Reshaping a nanobody against dihydrofolate reductase

An aspartate on a loop of our target, dihydrofolate reductase from Desulfuromonadales, sits where the nanobody's CDR loops converge. Every structure and effect we discuss is a computational prediction, untested by experiment.

Here is the target: MLISIIVAMAQNRVIGRDGDMPWHLPADLQRFKQITMGQTLLMGRKTYQSIGRPLPGRKTIILSRNPGFSVAGCRVVSTLVEGISACQTEQLFICGGEEVFRQALQLAEKIYLTELLQEVEGDTFFPQLPTGHFHASHSEELVDNDQPCRYSILEKITTRA

And here is the starting nanobody: QVQLQESGGGLVQAGGSLRLSCAASGTNRRISRMGWYRQAPGKEREFVATIRRSGSTKYADSVKGRFTISRDNAKNTVYLQMNSLKPEDTAVYYCAVTLGIYDYTEYWGQGTQVTVSS

Backbone model:
């Protein structure tokens, strides 16, 4: 089972504002759907509330420390490790928010990263990557809804056999 | 079920102004994106403007500088202030919304007529 992060961020690393993404990138949304279809999404409670329902064709795991929190059709777990253990699909996609990303960076083997090449005001951020721990196996520049973007697939560097 | 109620359409002379409103009801989910589209007789429906819950906006080139989209998140209402109206702006204007940040499902209003006379 492969642990991946999937994230879109602004040039200043903003990922959210007031429980929303402060941009509209329809091609990126379609790519998110294509990459994650048939797989498992893991997210924090606040990210789930911003989505508002289980996304069709994906299994949903919600990380919450509130023992009374439940959602029909979703698995609720109290730790990231518990969520990883509950995944029954080939890939687990960690899709936010900020605290869940911070924990996941220690475990992720791939990062599907979209960068809006513009600074944006926001209140949540994607954590800095540790220098030298990831390399781009794919990188392309594109325009999405008139917004210049960079899409990258980052893979964990293995320096030993 | 999400229900959209548009208002503010009508007849106006060229150079005039109108303000469209669209109130969304029937859901407890956050409305991620709200927007306006229009369809002139014999033409395909076209994008006019969108606004996200965060305040991020996008406009069609044909309306930039003349139209302003805004929203009131407490009322789940989107507005389109239309200034310097031209006969080419004559169309049925439709409100559309999406719920949640990764949900592609769009909910549409019935439309309101805007007619700009010379």
């Amino acid at each position: 089972m492969l642990i991946s992060i999937i994230v879109a961020m602004a040039q200043n690393r903003v990922i959210g504002r007031d429980g929303d993404m402060p941009w509209h990138l329809p091609a990126d949304l379609q790519r998110f759907k294509q990459i994650t279809m048939g797989q498992t999404l893991l997210m924090g409670r606040k990210t789930y509330q911003s989505i508002g329902r289980p996304l069709p064709g994906r299994k949903t795991i919600i990380l919450s420390r509130n023992p009374g929190f439940s959602v029909a059709g979703c698995r609720v777990v109290s730790t990231l490790v518990e969520g990883i253990s509950a995944c029954q699909t080939e890939q687990l996609f960690i899709c936010g928010g900020e605290e869940v990303f911070r924990q996941a960076l220690q475990l992720a083997e791939k990062i599907y990263l979209t960068e809006l090449l513009q600074e944006v005001e926001g209140d949540t951020f994607f954590p800095q990557l540790p220098t030298g721990h990831f390399h781009a196996s794919h990188s392309e520049e594109l325009v999405d809804n008139d917004q210049p973007c960079r899409y990258s697939i980052l893979e964990k560097i293995t320096t030993r056999a | 079920q999400v229900q959209l109620q548009e208002s503010g359409g009508g007849l106006v002379q060229a150079g005039g102004s109108l303000r469209l409103s669209c109130a969304a009801s029937g859901t407890n989910r956050r409305i991620s994106r709200m927007g306006w589209y229009r369809q002139a007789p014999g033409k395909e429906r076209e994008f006019v403007a969108t606004i996200r819950r965060s305040g991020s906006t996008k406009y069609a080139d044909s309306v930039k500088g003349r139209f302003t989209i805004s929203r009131d998140n407490a009322k789940n209402t989107v507005y389109l202030q239309m200034n310097s109206l031209k006969p080419e702006d004559t169309a049925v204007y439709y409100c559309a919304v999406t719920l949640g940040i990764y949900d592609y499902t769009e909910y549409w209003g019935q439309g309101t007529q805007v007619t700009v006379s010379s």

Numbering runs sequentially along each chain, with no antibody scheme. That aspartate is target D20. Nearby, binder I101 and Y102 rest against target M21 and I51. Each mutant is made from, and compared with, the best design so far, the incumbent.

We begin with E106R in CDR3, where the glutamate has no lasting contact with the target. The predicted effect is strongly negative, and the nanobody can no longer be placed reliably. Direct contacts do not explain this, though reversing the charge may disturb the loop.

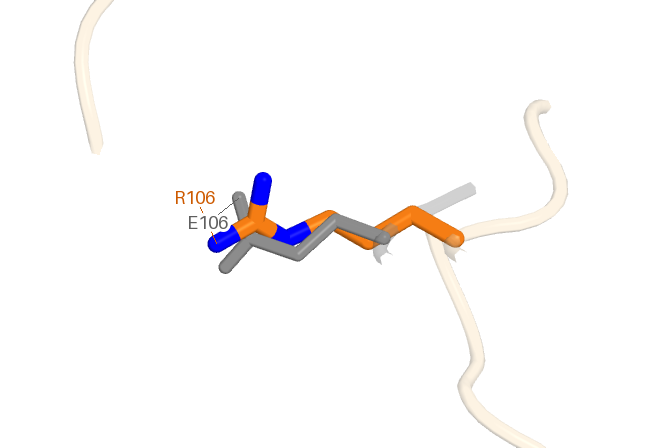
E106R, with the old side chain gray and the new one orange; target residues, blue in close-ups, are too distant to appear. Each close-up shows one of several predicted models, with close polar atoms joined by dashes; the text follows the consensus of the predictions, so the two can differ.

D103W replaces a CDR3 aspartate that forms a salt bridge with target R53. This mutant scores far below the incumbent, and its binding geometry is uncertain. Tryptophan is bulky and neutral, so losing the charge pair is a plausible cause.

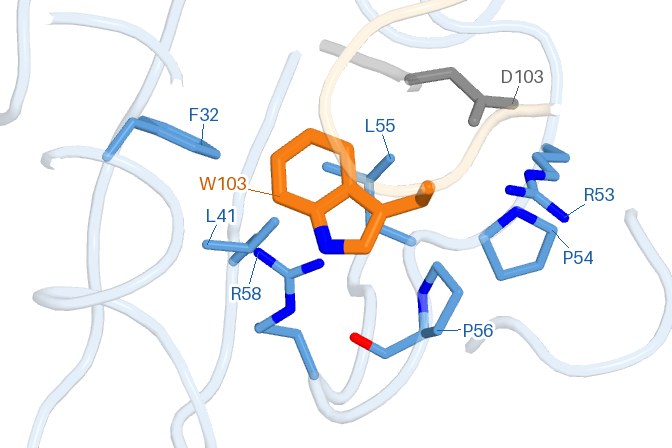
D103W, laid onto the incumbent's pose, near target R53, P54 and L55.

In CDR1, binder R29 hydrogen-bonds to the backbone of target I51 and lies against target G52 and R53, despite sharing the latter's charge. The mutation R29T is predicted to impair binding severely. No reliable pose emerges; threonine removes the like charge but is probably too short to reach that backbone.

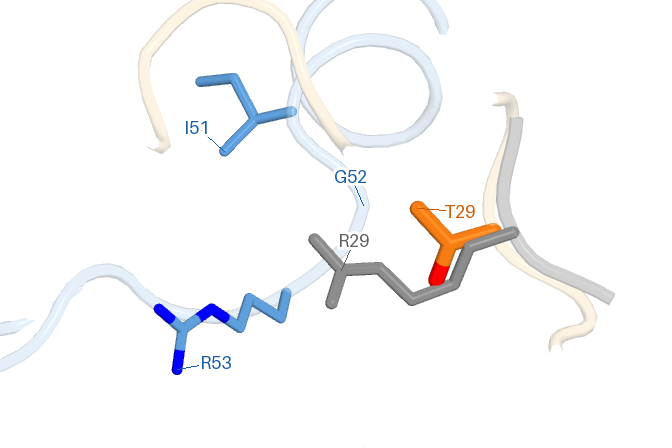
R29T beside target I51, G52 and R53.

R29V puts a nonpolar side chain in place of the same arginine along target I51 to R53. The calculation strongly disfavors it, again leaving the placement unresolved. Valine's side chain cannot donate a hydrogen bond, and hydrophobicity seems no substitute.

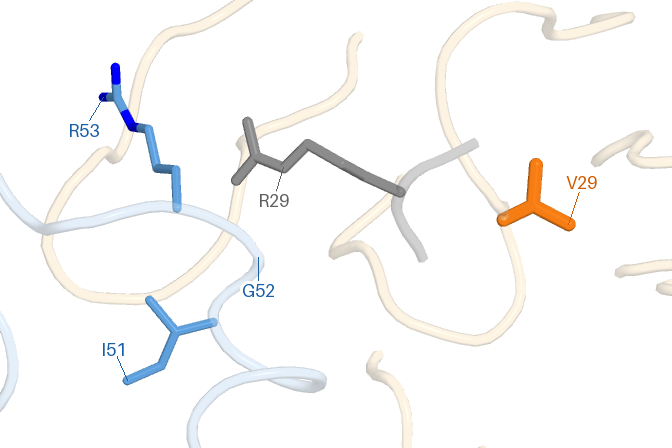
R29V, laid onto the incumbent's pose, with target I51, G52 and R53.

Back in CDR3, D103T swaps the partner of target R53 for a small polar residue. It is a much poorer predicted binder, with no dependable pose. Since both small and large neutral replacements fare badly, the negative charge is probably what matters.

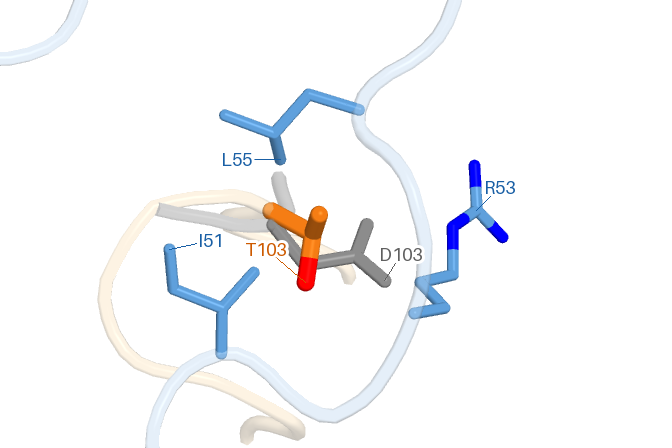
D103T with target I51, R53 and L55.

Now take S56I and G100W together. Binder S56, in CDR2, touches target P22 and hydrogen-bonds to its backbone, while G100, in CDR3, just grazes target S50 and I51. The pair scores far below the incumbent and cannot be positioned with confidence. A lost hydrogen bond or crowding at the glycine could be responsible; we cannot separate them.

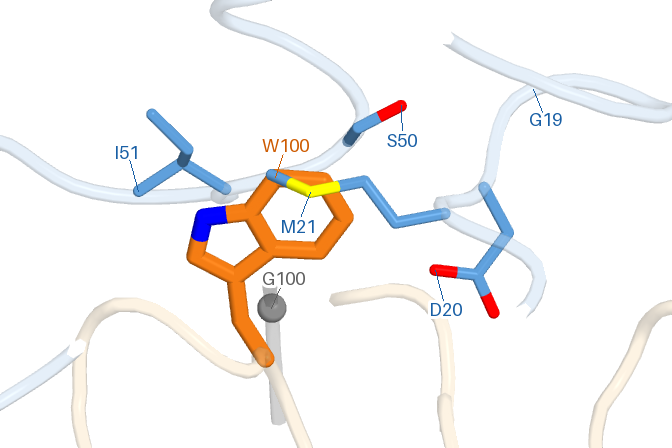
G100W with target D20, M21, S50 and I51.

S56R changes only the serine that meets target P22. The predicted effect is negative, and the pose is again doubtful. A long, charged side chain may fit poorly where serine lies close to the target backbone.

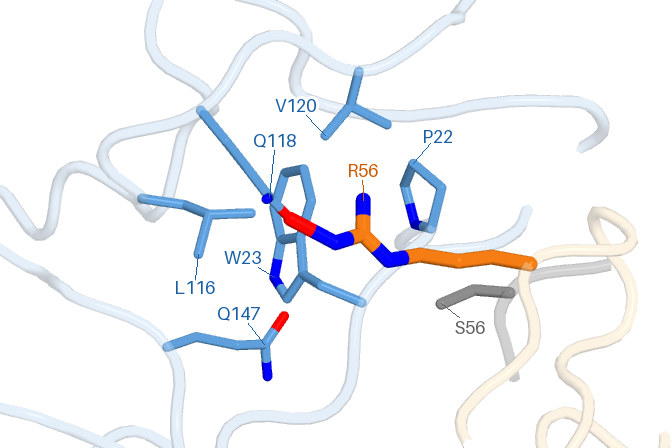
S56R near target P22, W23 and Q147.

R33L alters a CDR1 arginine resting against target H24. It is predicted to improve binding, and this mutant becomes the incumbent. Leucine keeps the histidine contact, while binder R52 gains packing against target M21 and P22, and binder R53 hydrogen-bonds to the backbone of target D18. A compact, neutral side chain may let the neighboring CDR2 settle closer.

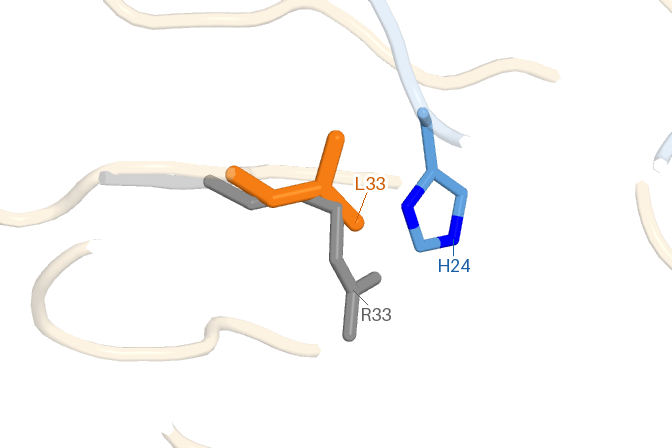
R33L beside target H24.

With L33 carried forward, consider R30N. This CDR1 arginine hydrogen-bonds to target S50 and the backbone of target G19. The mutant is strongly disfavored by the calculation. Asparagine makes no persistent contact, and although binder S32 gains a hydrogen bond to target D20, binder S54 and S56 lose theirs to target D20 and P22. The shorter side chain probably cannot span the gap.

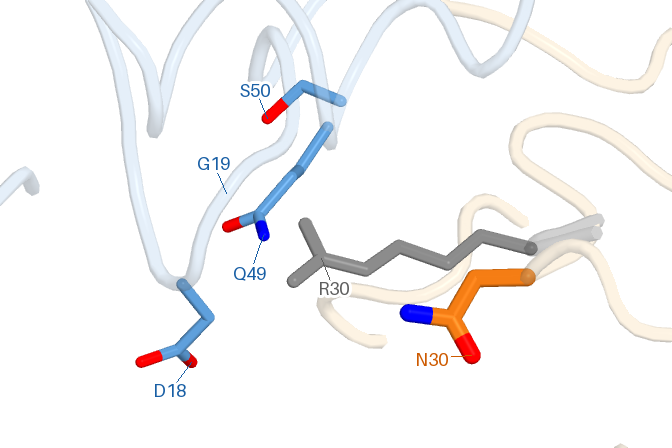
R30N with target D18, G19, Q49 and S50.

K58Y replaces a CDR2 lysine that touches target N145 and forms a salt bridge with target D146. The result is a poorer predicted binder. Tyrosine hydrogen-bonds to the backbone of target P22, W23 and H24 and lies against W23, H24 and Q147, while binder S32 gains a bond to target D20. But the salt bridge goes, as does packing by binder R53 and S54, and those losses apparently outweigh the gains.

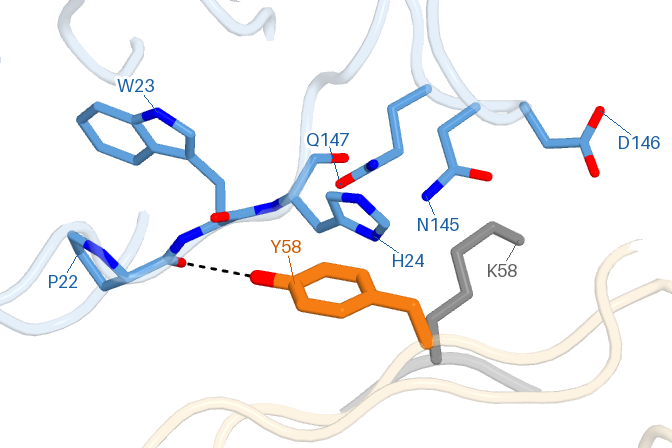
K58Y among target P22, W23, H24, N145, D146 and Q147.

Binder R52, also in CDR2, pairs with target D20, hydrogen-bonds to the backbone of M21 and W23, and lies along M21 to W23. The mutation R52I is favored by the calculation and joins L33 in the incumbent. Isoleucine keeps just the packing against target P22 and W23. Binder R30 and R53 now form salt bridges with target D20, giving up their earlier hydrogen bonds to other residues, and R30 bonds to the backbone of target D18. The work seems better divided, with a nonpolar group on the rings and other arginines on the acid.

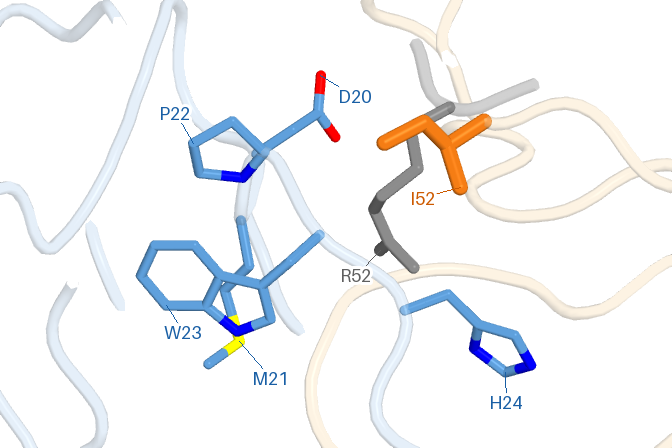
R52I with target D20, M21, P22, W23 and H24.

R29K keeps the positive charge of the arginine that bonds to target I51 and touches target G52 and R53. It scores far below the incumbent, with no trustworthy placement. Charge alone appears insufficient; arginine's flat guanidinium group may supply both the packing and the hydrogen-bond geometry.

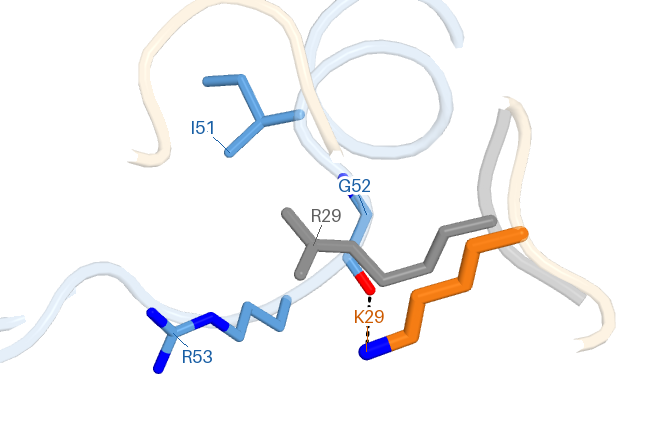
R29K beside target I51, G52 and R53.

Next come L33I and Y104V together. Binder L33 touches target H24, and Y104, in CDR3, touches L29 on a target helix. The predicted effect is positive, and both mutations enter the incumbent. I33 retains the histidine contact, V104 meets target L29, Q30 and K33, and binder Y102 now touches target C95 and hydrogen-bonds to its backbone. The smaller valine may let CDR3 seat more deeply, but neither mutation can be credited alone.

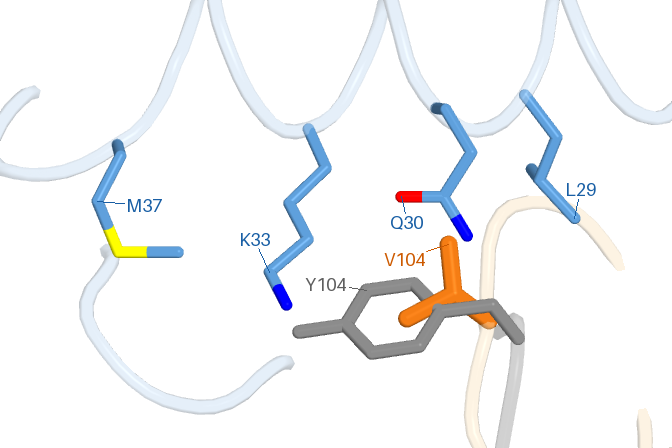
Y104V with target L29, Q30, K33 and M37.

R30K changes the arginine now engaging target D20 and the backbone of target D18. Predicted binding is essentially unchanged, so the incumbent stays. Lysine keeps the backbone bond but loses the salt bridge, while binder S32 gains a hydrogen bond to target D20, perhaps compensating. Unlike the earlier asparagine, a long, positive side chain seems adequate.

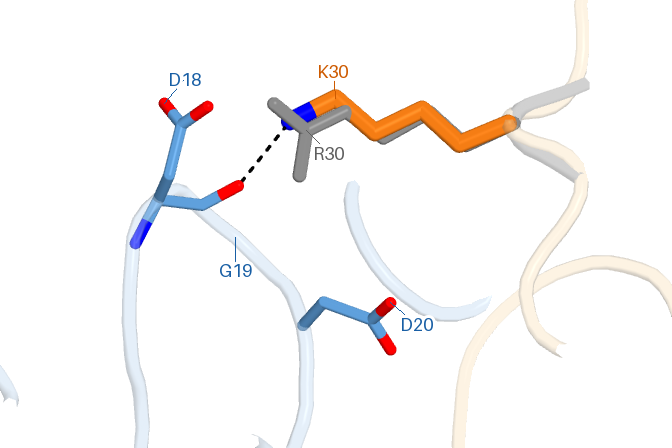
R30K with target D18, G19 and D20.

K58E comes paired with G100H. The lysine contacts target N145 and pairs with D146; the glycine only brushes target S50 and I51. This is a far poorer predicted binder, without a well-defined pose. Glutamate could repel target D146 and histidine could crowd the loop, but their shares are unknown.

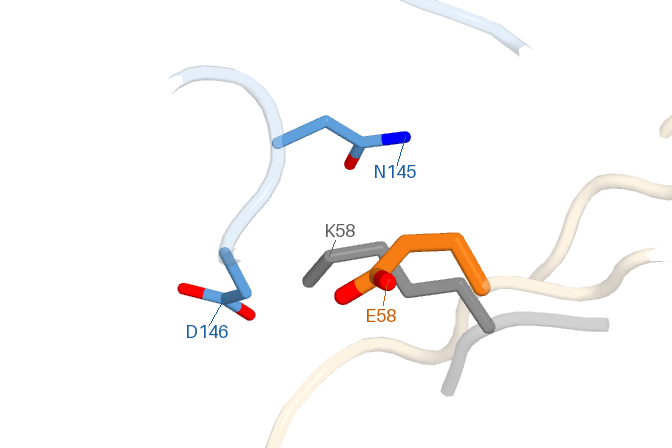
K58E near target N145 and D146.

G100R changes that glycine alone, at its glancing contact with target S50 and I51. It is predicted to impair binding greatly, and the arrangement of the complex becomes uncertain. Every mutant with a large residue here has fared badly, suggesting tight space or a backbone shape that needs glycine.

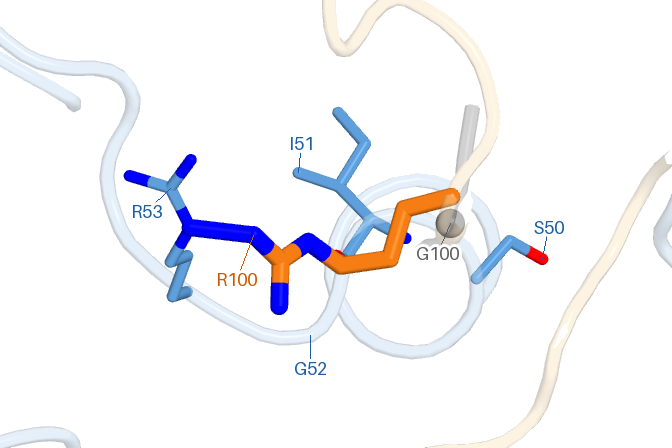
G100R with target S50, I51, G52 and R53.

R29N substitutes a neutral hydrogen-bond donor for the arginine bonded to the backbone of target I51. The predicted effect is strongly negative. Asparagine merely skims target G52, and binder Y102 loses its hold on target C95. As with threonine, valine and lysine, the replacement seems to lack arginine's combination of reach and shape.

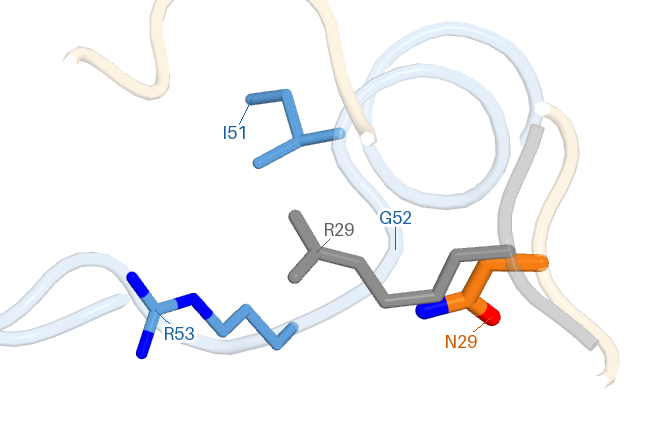
R29N beside target I51, G52 and R53.

The best design overall therefore carries R33I, R52I and Y104V. It is a far better predicted binder than the start, and its interface is modelled with confidence.

Here is its sequence: QVQLQESGGGLVQAGGSLRLSCAASGTNRRISIMGWYRQAPGKEREFVATIIRSGSTKYADSVKGRFTISRDNAKNTVYLQMNSLKPEDTAVYYCAVTLGIYDVTEYWGQGTQVTVSS

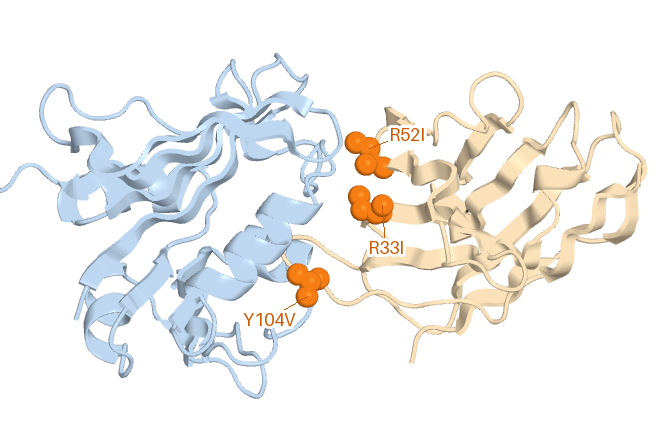
The final complex, with the target pale blue, the binder pale orange and the side chains that differ from the start as orange spheres.

So what does this target want? The predictions favor a nonpolar center, with binder I101 and Y102 against target M21 and I51, although neither position was varied. Around it they favor compact hydrophobic side chains: leucine or isoleucine at binder 33 against target H24, isoleucine at 52 against target P22 and W23, and, at least alongside I33, valine at 104 against the target helix.

They also favor well-placed charges. Binder R29 reaches the backbone of target I51, binder D103 pairs with target R53, and binder K58 pairs with target D146. The acidic target loop holding D18 and D20 is met by binder R53 and by arginine or lysine at 30.

The calculations argue against replacing binder R29, neutralizing D103, giving up the charge of K58, putting a short neutral residue at 30, adding bulk at 56 or 100, or reversing the charge of E106, even though it makes no steady contact.